Scientist: The target is a Sushi domain-containing protein from Mytilus, possibly just one domain of it: MQSYDLKPLNVYIILREIVTCTNSLTVFGATFTPLLTNATAGDIIPYQCVPGFESITNTGDIKCQGNGTWSTPSDPCQKCGTYSANYETRAGKYFFPPQTLMSWYPTTTGSPTYITATYCKSSCTSRPDFTCVAAYHKPGFCLHVWIRIEEDINLYAPYYYNNTDYVEFIRLCL

The starting minibinder is: QIPKWYQEIALETLEDLEKGGDNKKARALIKDVAKEFGEDDKDVQALAKNKNATAAQVKKVVEDFFKKQ

Predicted complex (target, then binder):
Amino acid sequence: MQSYDLKPLNVYIILREIVTCTNSLTVFGATFTPLLTNATAGDIIPYQCVPGFESITNTGDIKCQGNGTWSTPSDPCQKCGTYSANYETRAGKYFFPPQTLMSWYPTTTGSPTYITATYCKSSCTSRPDFTCVAAYHKPGFCLHVWIRIEEDINLYAPYYYNNTDYVEFIRLCL
Amino acid sequence: QIPKWYQEIALETLEDLEKGGDNKKARALIKDVAKEFGEDDKDVQALAKNKNATAAQVKKVVEDFFKKQ
Repeated sequence: MQSYDLKPLNVYIILREIVTCTNSLTVFGATFTPLLTNATAGDIIPYQCVPGFESITNTGDIKCQGNGTWSTPSDPCQKCGTYSANYETRAGKYFFPPQTLMSWYPTTTGSPTYITATYCKSSCTSRPDFTCVAAYHKPGFCLHVWIRIEEDINLYAPYYYNNTDYVEFIRLCL
Repeated sequence: QIPKWYQEIALETLEDLEKGGDNKKARALIKDVAKEFGEDDKDVQALAKNKNATAAQVKKVVEDFFKKQ
């Protein structure tokens, strides 16, 4: 390590700089373990695809590169090639995005007992007009969506709400 | 016309946000209502631009707006 003074002409000042990846990062369809904050060049950060997303090997990571940028994901998560009729349930949450990203199914012409959890899931599975990837249910209500918050967490997290009356049905891959 | 299911869920959401004191999410919700449905409603438009609006104020304005529908 070389010293420096206030007269740097003809003197190399050697500073050890730590290159960091400073951008807030989300990975499509994935969460990090551990949570991603800041990284330095050479750090390799593993991720896992969330339910309803899949990758080839389930061993994906990203790397903080020497130029301060994130690499592309090594095994990128994607939406299912084929969605099953099986669902993972999460209690107490619902996604209420802008109207252009959601559809309500079925209609409310019946009593609350008409729109059950089973019907909310089966109608998502059989939906003909778009690929339903998740459903949000309380007695008498069912909302189908074609987008998940994990497709862009920063964009969609403001529309993800807590309410103990709701269940989230996440449609799983085959 | 605004679907009844949307009106029900929006008001339910605003009630929960009021109970939780989440004014920021309430302000985001009325901005969406203003953009999608409330182009011609002066009260909705004015409150959607108010950076100090509370969830209680948003709930009242949105509820009154839905009653006009």

Colleague: All the structures and binding effects here are computed, and only experiments could confirm them.

Scientist: The first mutant gives the binder glutamate in place of Tyr6 and methionine in place of Leu29. Tyr6, in helix 1, rests on target Phe96, while Leu29, in helix 2, grazes target Tyr161. What happens?

Colleague: Computed binding goes down sharply, and the model cannot place the binder with confidence. A charged glutamate probably makes a poor partner for a phenylalanine ring, though the methionine may share the blame. The starting sequence remains the working design.

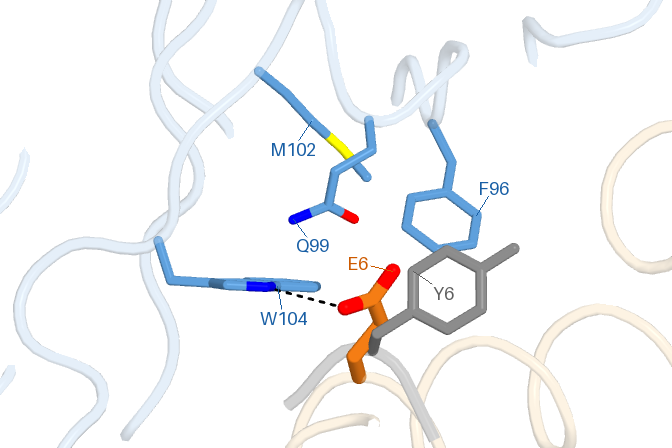
Glutamate in place of binder Tyr6 near target Phe96 and Trp104, with the old side chain gray, the new one orange and target residues blue. In every panel, a dashed line is a polar contact in that particular model; the discussion ignores those that don't recur across predictions.

Scientist: What about asparagine in place of Asp16? That helix 1 aspartate hydrogen-bonds to target Asn163.

Colleague: This mutant is predicted to bind better and becomes the working design. The asparagine only brushes target Asn162 and Asn163, so contacts don't explain the gain. Perhaps shedding a negative charge helps in the region of target Asp165.

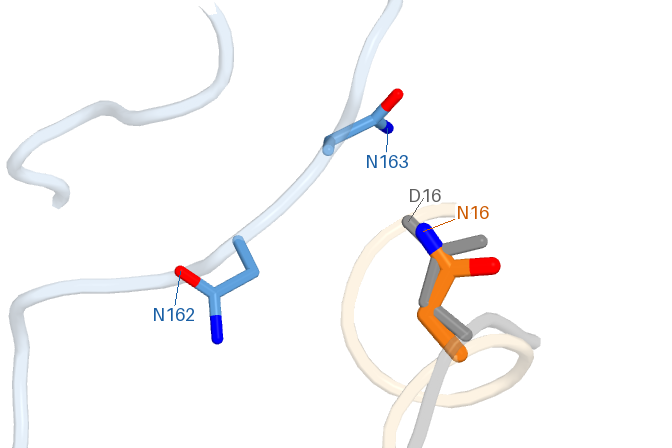
Asparagine in place of binder Asp16, with target Asn162 and Asn163.

Scientist: Next come aspartate in place of Trp5 and phenylalanine in place of Ala10, both in helix 1. The tryptophan lies against target Trp104, Phe141 and Leu143, and the alanine against target Phe96.

Colleague: The pair underperforms badly in silico, with no reliable bound arrangement. Aspartate is unlikely to cover that hydrophobic patch as a broad indole ring does, and phenylalanine may crowd a space suited to a methyl group.

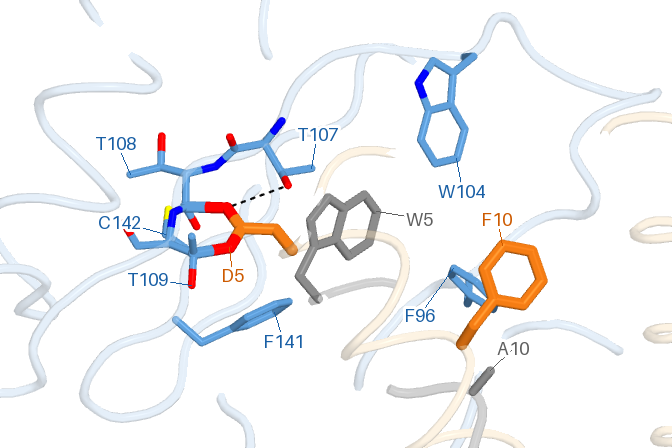
Aspartate in place of binder Trp5 and phenylalanine in place of Ala10, with target Phe96, Trp104 and Phe141.

Scientist: Suppose we have leucine in place of Tyr6 and phenylalanine in place of Leu17. These helix 1 residues touch target Phe96 and Tyr161, respectively.

Colleague: By the model, that mutant is far less likely to bind, and its position on the target is uncertain. Both replacements are hydrophobic, which suggests that shape matters as well as greasiness at one or both sites.

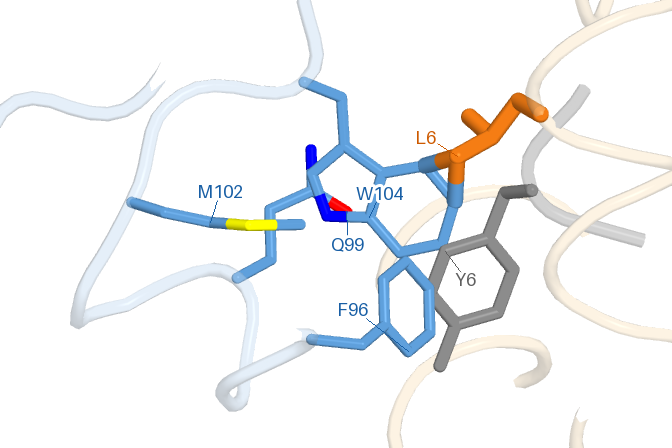
Leucine in place of binder Tyr6, with target Phe96, Met102 and Trp104.

Scientist: And arginine in place of Tyr6, with valine in place of Ile9? Both original residues meet target Phe96 from helix 1, and the isoleucine also reaches target Phe141.

Colleague: Together they are predicted to be very damaging. No convincing complex emerges. Arginine brings charge to a nonpolar surface and valine is a carbon shorter than isoleucine, so either could loosen the fit around those rings.

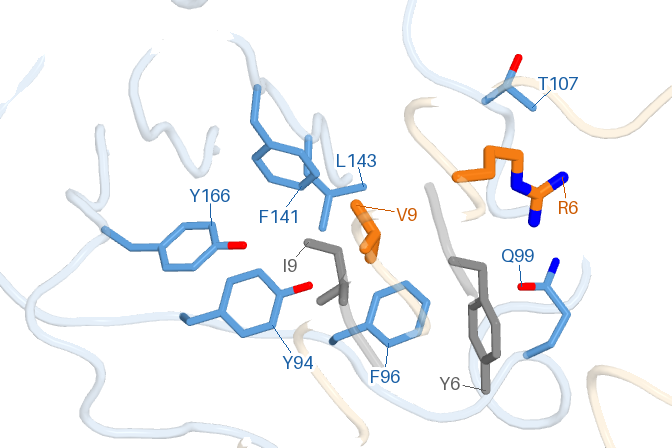
Arginine in place of binder Tyr6 and valine in place of Ile9, with target Phe96 and Phe141.

Scientist: Now take valine in place of Ala10 and glutamine in place of Glu12. The alanine touches target Phe96. The glutamate, also in helix 1, forms a salt bridge with target Lys138 and a hydrogen bond with target Tyr166, but sits near the like charge of target Asp165.

Colleague: Computed binding falls a long way. Valine still touches the target's Phe96, and glutamine hydrogen-bonds to its Lys138, Asp165 and Tyr166 while leaning on its Asn163. Binder Ile9 gains contact with target Tyr94 and binder Asn16 bonds to the backbone of target Asn162, but binder Lys25 leaves target Tyr161. The new contacts may not repay the lost salt bridge, or valine's bulk may shift the helix.

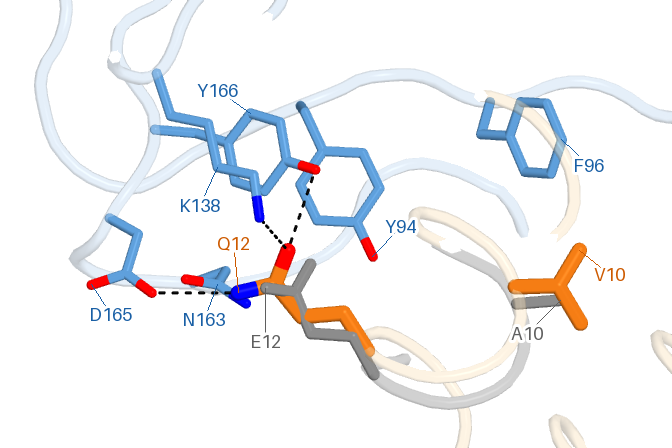
Valine in place of binder Ala10 and glutamine in place of Glu12, with target Phe96, Lys138, Asp165 and Tyr166.

Scientist: How about serine in place of Asp32 and alanine in place of Lys42? In the working design, the helix 2 aspartate sits against target Pro98, and the helix 3 lysine has no lasting target contact.

Colleague: This mutant outperforms the working design in silico, so both edits are carried forward. Serine keeps the proline contact, and alanine stays off the interface. A small neutral residue may suit the nonpolar proline better than a carboxylate does, but neither edit can take the credit alone.

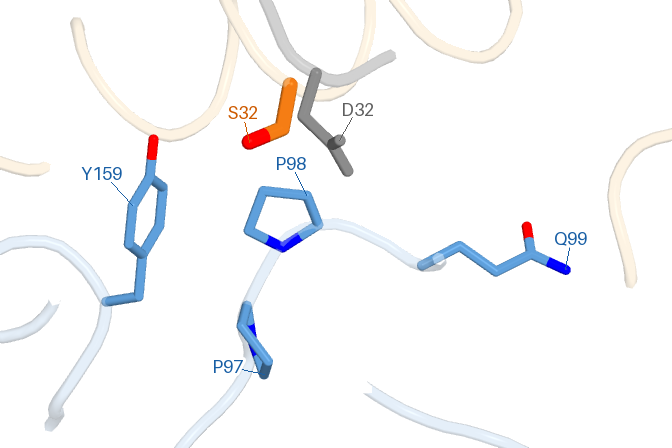
Serine in place of binder Asp32, with target Pro98 and Tyr159.

Scientist: Back in helix 1, consider glycine in place of Ala10 and aspartate in place of Thr13. The alanine meets target Phe96, while the threonine hydrogen-bonds to target Tyr94 and nestles against target Tyr161.

Colleague: It is predicted to bind much worse, and the model settles on no dependable placement. Glycine removes a contacting methyl group and tends to destabilize helices, while aspartate would put a charge between aromatic rings. Both plausibly hurt.

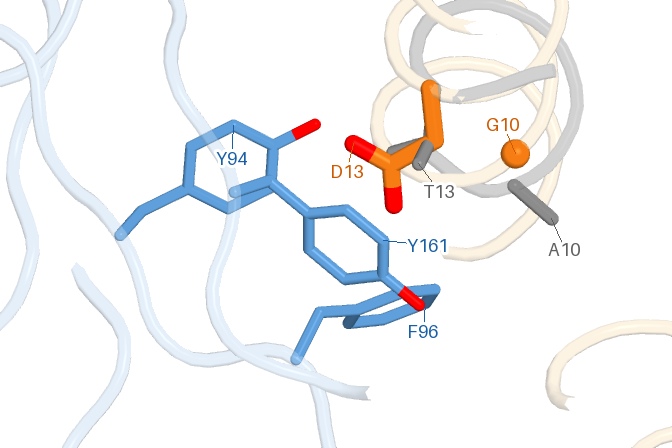
Glycine in place of binder Ala10 and aspartate in place of Thr13, overlaid on the earlier design's pose, with target Tyr94, Phe96 and Tyr161.

Scientist: What follows from glutamate in place of Trp5 and tyrosine in place of Phe37? The tryptophan now contacts target Tyr105, Phe141 and Leu143, and the helix 2 phenylalanine skims target Gln99.

Colleague: There is a large drop in computed binding. Tyrosine lies against target Gln99 and hydrogen-bonds to it, but glutamate only just reaches target Thr107. Binder Ala28 and Glu36 also lose their respective contacts with target Tyr159 and Pro98. Losing the tryptophan's hydrophobic surface probably outweighs the added hydrogen bond.

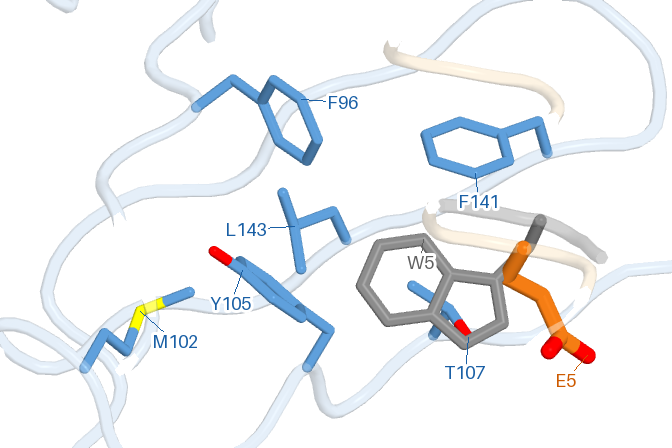
Glutamate in place of binder Trp5, with target Tyr105, Thr107, Phe141 and Leu143.

Scientist: What does valine in place of Lys25 do? This helix 2 lysine runs along target Pro158 and Tyr161 and hydrogen-bonds to the backbone of target Tyr160.

Colleague: That edit alone is predicted to be highly damaging, leaving no trustworthy complex. Lysine seems to do two jobs, covering the rings with its long carbon chain and bonding through its amino tip. Valine has neither the reach nor the tip.

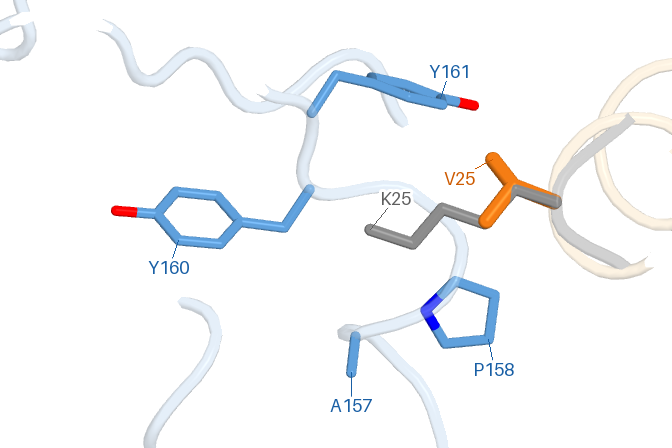
Valine in place of binder Lys25, overlaid on the earlier design's pose, with target Pro158, Tyr160 and Tyr161.

Scientist: And tryptophan in place of Leu17, the leucine that rests on target Tyr161?

Colleague: The model makes binding far less likely and gives no firm docking position. The earlier mutant with phenylalanine here also fares poorly, so the site may lack room for a rigid aromatic ring.

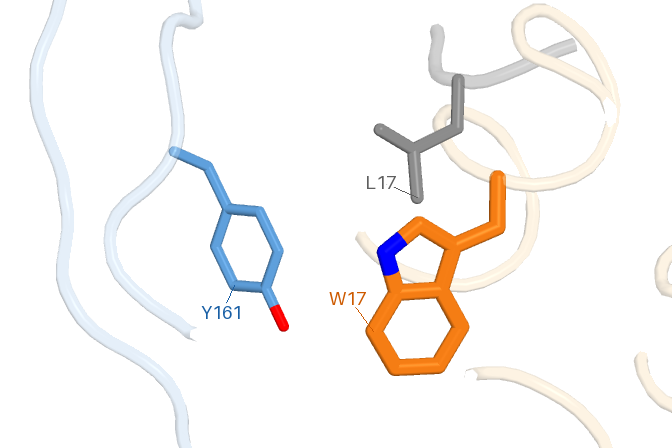
Tryptophan in place of binder Leu17, with target Tyr161.

Scientist: Another mutant has aspartate in place of Ser32 and glycine in place of Glu39. The serine touches target Pro98, and the glutamate sits in a loop with no regular target partner.

Colleague: It underperforms in silico. Aspartate still meets the proline, glycine makes no persistent contact, and binder Trp5 picks up target Pro106. However, binder Ala28 and Glu36 part from target Tyr159 and Pro98. That fits a preference for serine over aspartate, although a more flexible loop could also be responsible.

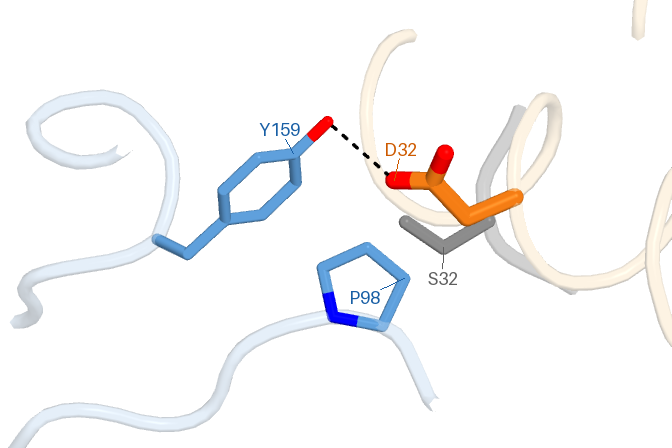
Aspartate in place of binder Ser32, with target Pro98 and Tyr159.

Scientist: What of leucine in place of Thr13, with phenylalanine in place of Ser32? The threonine bonds to target Tyr94 and touches target Tyr161, and the serine adjoins target Pro98.

Colleague: Computed binding goes down steeply, and the bound arrangement is unresolved. Leucine cannot supply threonine's hydroxyl, and either larger side chain might push the binder away from the surface.

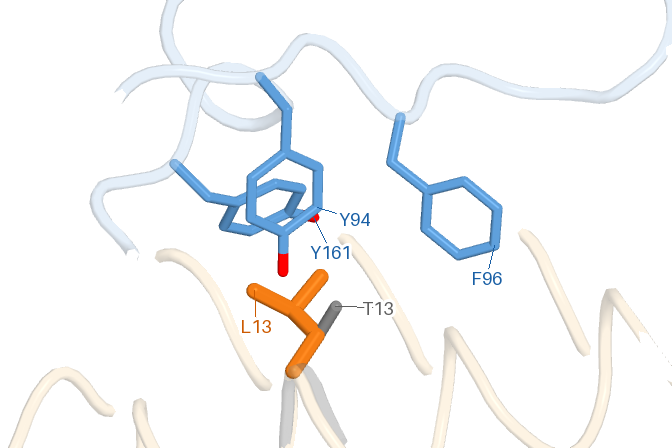
Leucine in place of binder Thr13, overlaid on the earlier design's pose, with target Tyr94 and Tyr161.

Scientist: Then there is tyrosine in place of Ala10, beside target Phe96, with isoleucine in place of Glu12, which pairs with target Lys138 and bonds to target Tyr166.

Colleague: This one is predicted to bind far worse, with no credible placement. Isoleucine can make neither polar interaction, and tyrosine may be too large. Every mutant that alters binder Ala10 carries a second edit, though, so the need for alanine remains an inference.

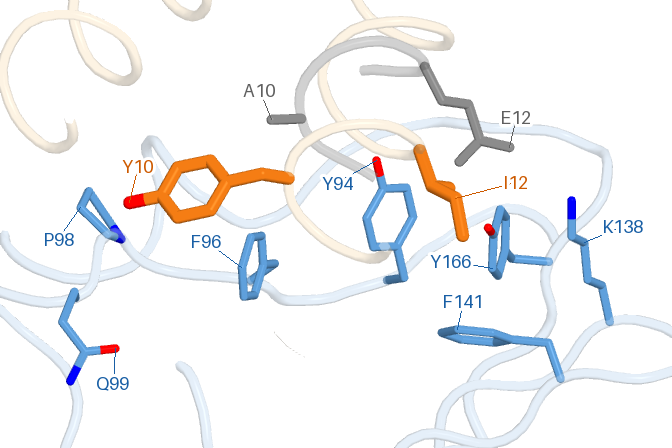
Tyrosine in place of binder Ala10 and isoleucine in place of Glu12, with target Phe96, Lys138 and Tyr166.

Scientist: How does the binder fare with methionine in place of both Trp5 and Lys25? The tryptophan covers target Tyr105, Phe141 and Leu143, and the lysine engages target Pro158, Tyr161 and the Tyr160 backbone.

Colleague: It underperforms by a wide margin in silico, and the model is unsure where it sits. Methionine resembles lysine's stalk without the amino group and offers less surface than tryptophan. Either shortfall could account for the result.

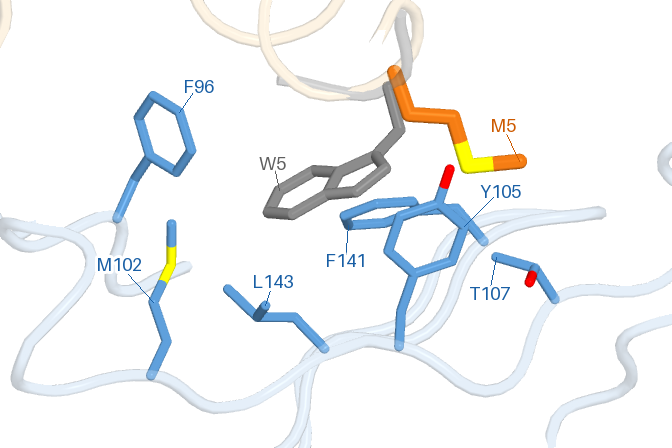
Methionine in place of binder Trp5, overlaid on the earlier design's pose, with target Tyr105, Phe141 and Leu143.

Scientist: And leucine in place of Lys25 by itself, facing that same stretch from target Pro158 to Tyr161?

Colleague: The edit is predicted to be severely damaging, again without a well-defined complex. Valine, methionine and leucine all lack lysine's charged, hydrogen-bonding end, which suggests that hydrophobic contact is not enough here.

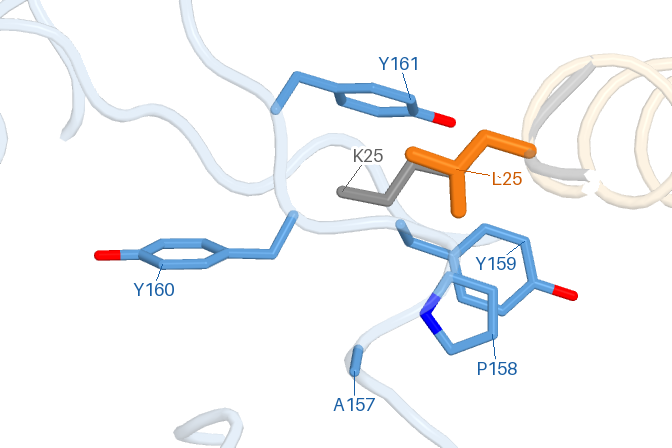
Leucine in place of binder Lys25, overlaid on the earlier design's pose, with target Pro158, Tyr160 and Tyr161.

Scientist: Consider glutamate in place of Gly20, in helix 1, and aspartate in place of Asn23, in helix 2. Neither original residue keeps up contact with the target.

Colleague: Computed binding goes up, and both edits join the working design. Glutamate lightly brushes target Asn162 and aspartate finds no stable partner, so contacts explain little. Replacing glycine might steady helix 1, or the added negative charge might help, but the two edits cannot be separated.

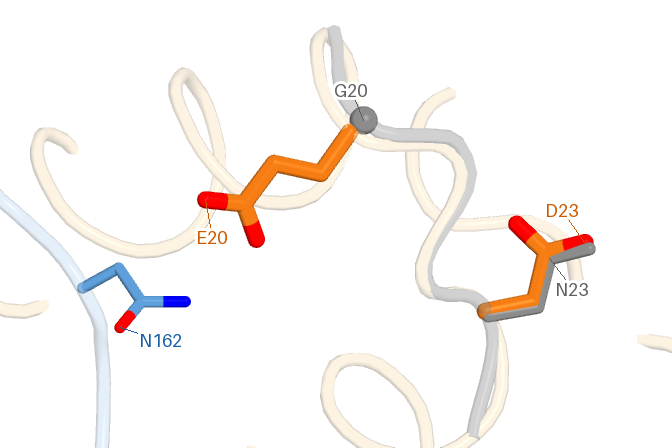
Glutamate in place of binder Gly20 and aspartate in place of Asn23, with target Asn162.

Scientist: What about tyrosine in place of Lys24, a helix 2 residue with no consistent target contact?

Colleague: It is predicted to be tolerated, with binding about the same, and the working design keeps its lysine. The tyrosine settles against target Pro158, but this contact apparently adds little, perhaps because it lies at the rim.

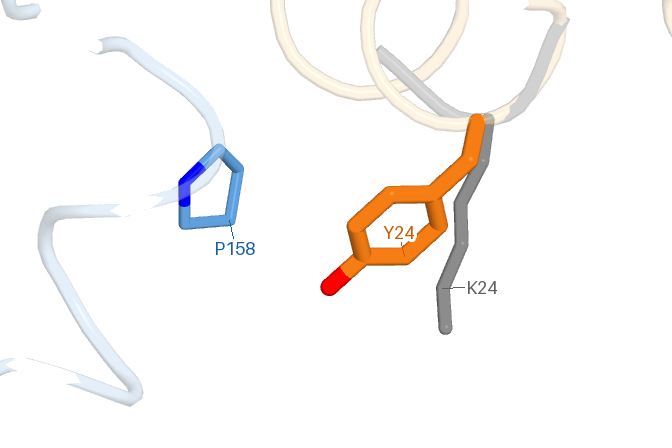
Tyrosine in place of binder Lys24, with target Pro158.

Scientist: Which design comes out best overall?

Colleague: The one with asparagine in place of Asp16, glutamate in place of Gly20, aspartate in place of Asn23, serine in place of Asp32 and alanine in place of Lys42. It is predicted to bind far better than the start, with a confidently modelled interface.

Its sequence is: QIPKWYQEIALETLENLEKEGDDKKARALIKSVAKEFGEDDADVQALAKNKNATAAQVKKVVEDFFKKQ

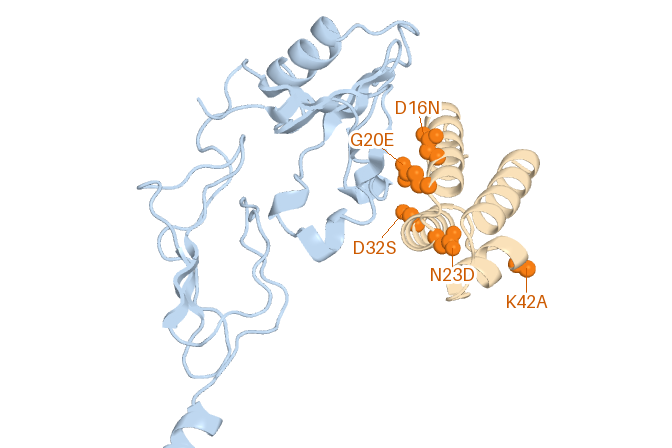
The whole final complex, with the target pale blue, the binder pale orange and side chains that differ from the start as orange spheres.

Scientist: So what does this target want from a binder?

Colleague: The predictions favor a closely fitted hydrophobic face on helix 1. Binder Trp5 supplies a broad ring for target Trp104, Pro106, Phe141 and Leu143, while binder Tyr6 and Ile9 cover target Phe96, with a small alanine alongside at position 10. Binder Leu17 offers an aliphatic partner to target Tyr161.

They also favor specific polar groups: the carboxylate of binder Glu12 for target Lys138 and Tyr166, the hydroxyl of binder Thr13 for target Tyr94, and the long, amine-tipped binder Lys25 for the target's Tyr160 backbone. Further along helix 2, binder Ala28 meets target Tyr159, a small Ser32 meets target Pro98, and binder Glu36 bonds to the backbone of target Gln99.

The clearest things to avoid are an aliphatic replacement for binder Lys25 and a bulky ring at position 17. Paired edits also argue against charge at binder positions 5, 6 and 13, resizing position 10, or neutralizing position 12. The predicted gains come from leaving that core intact and making modest, mostly polar edits around and beyond its edge.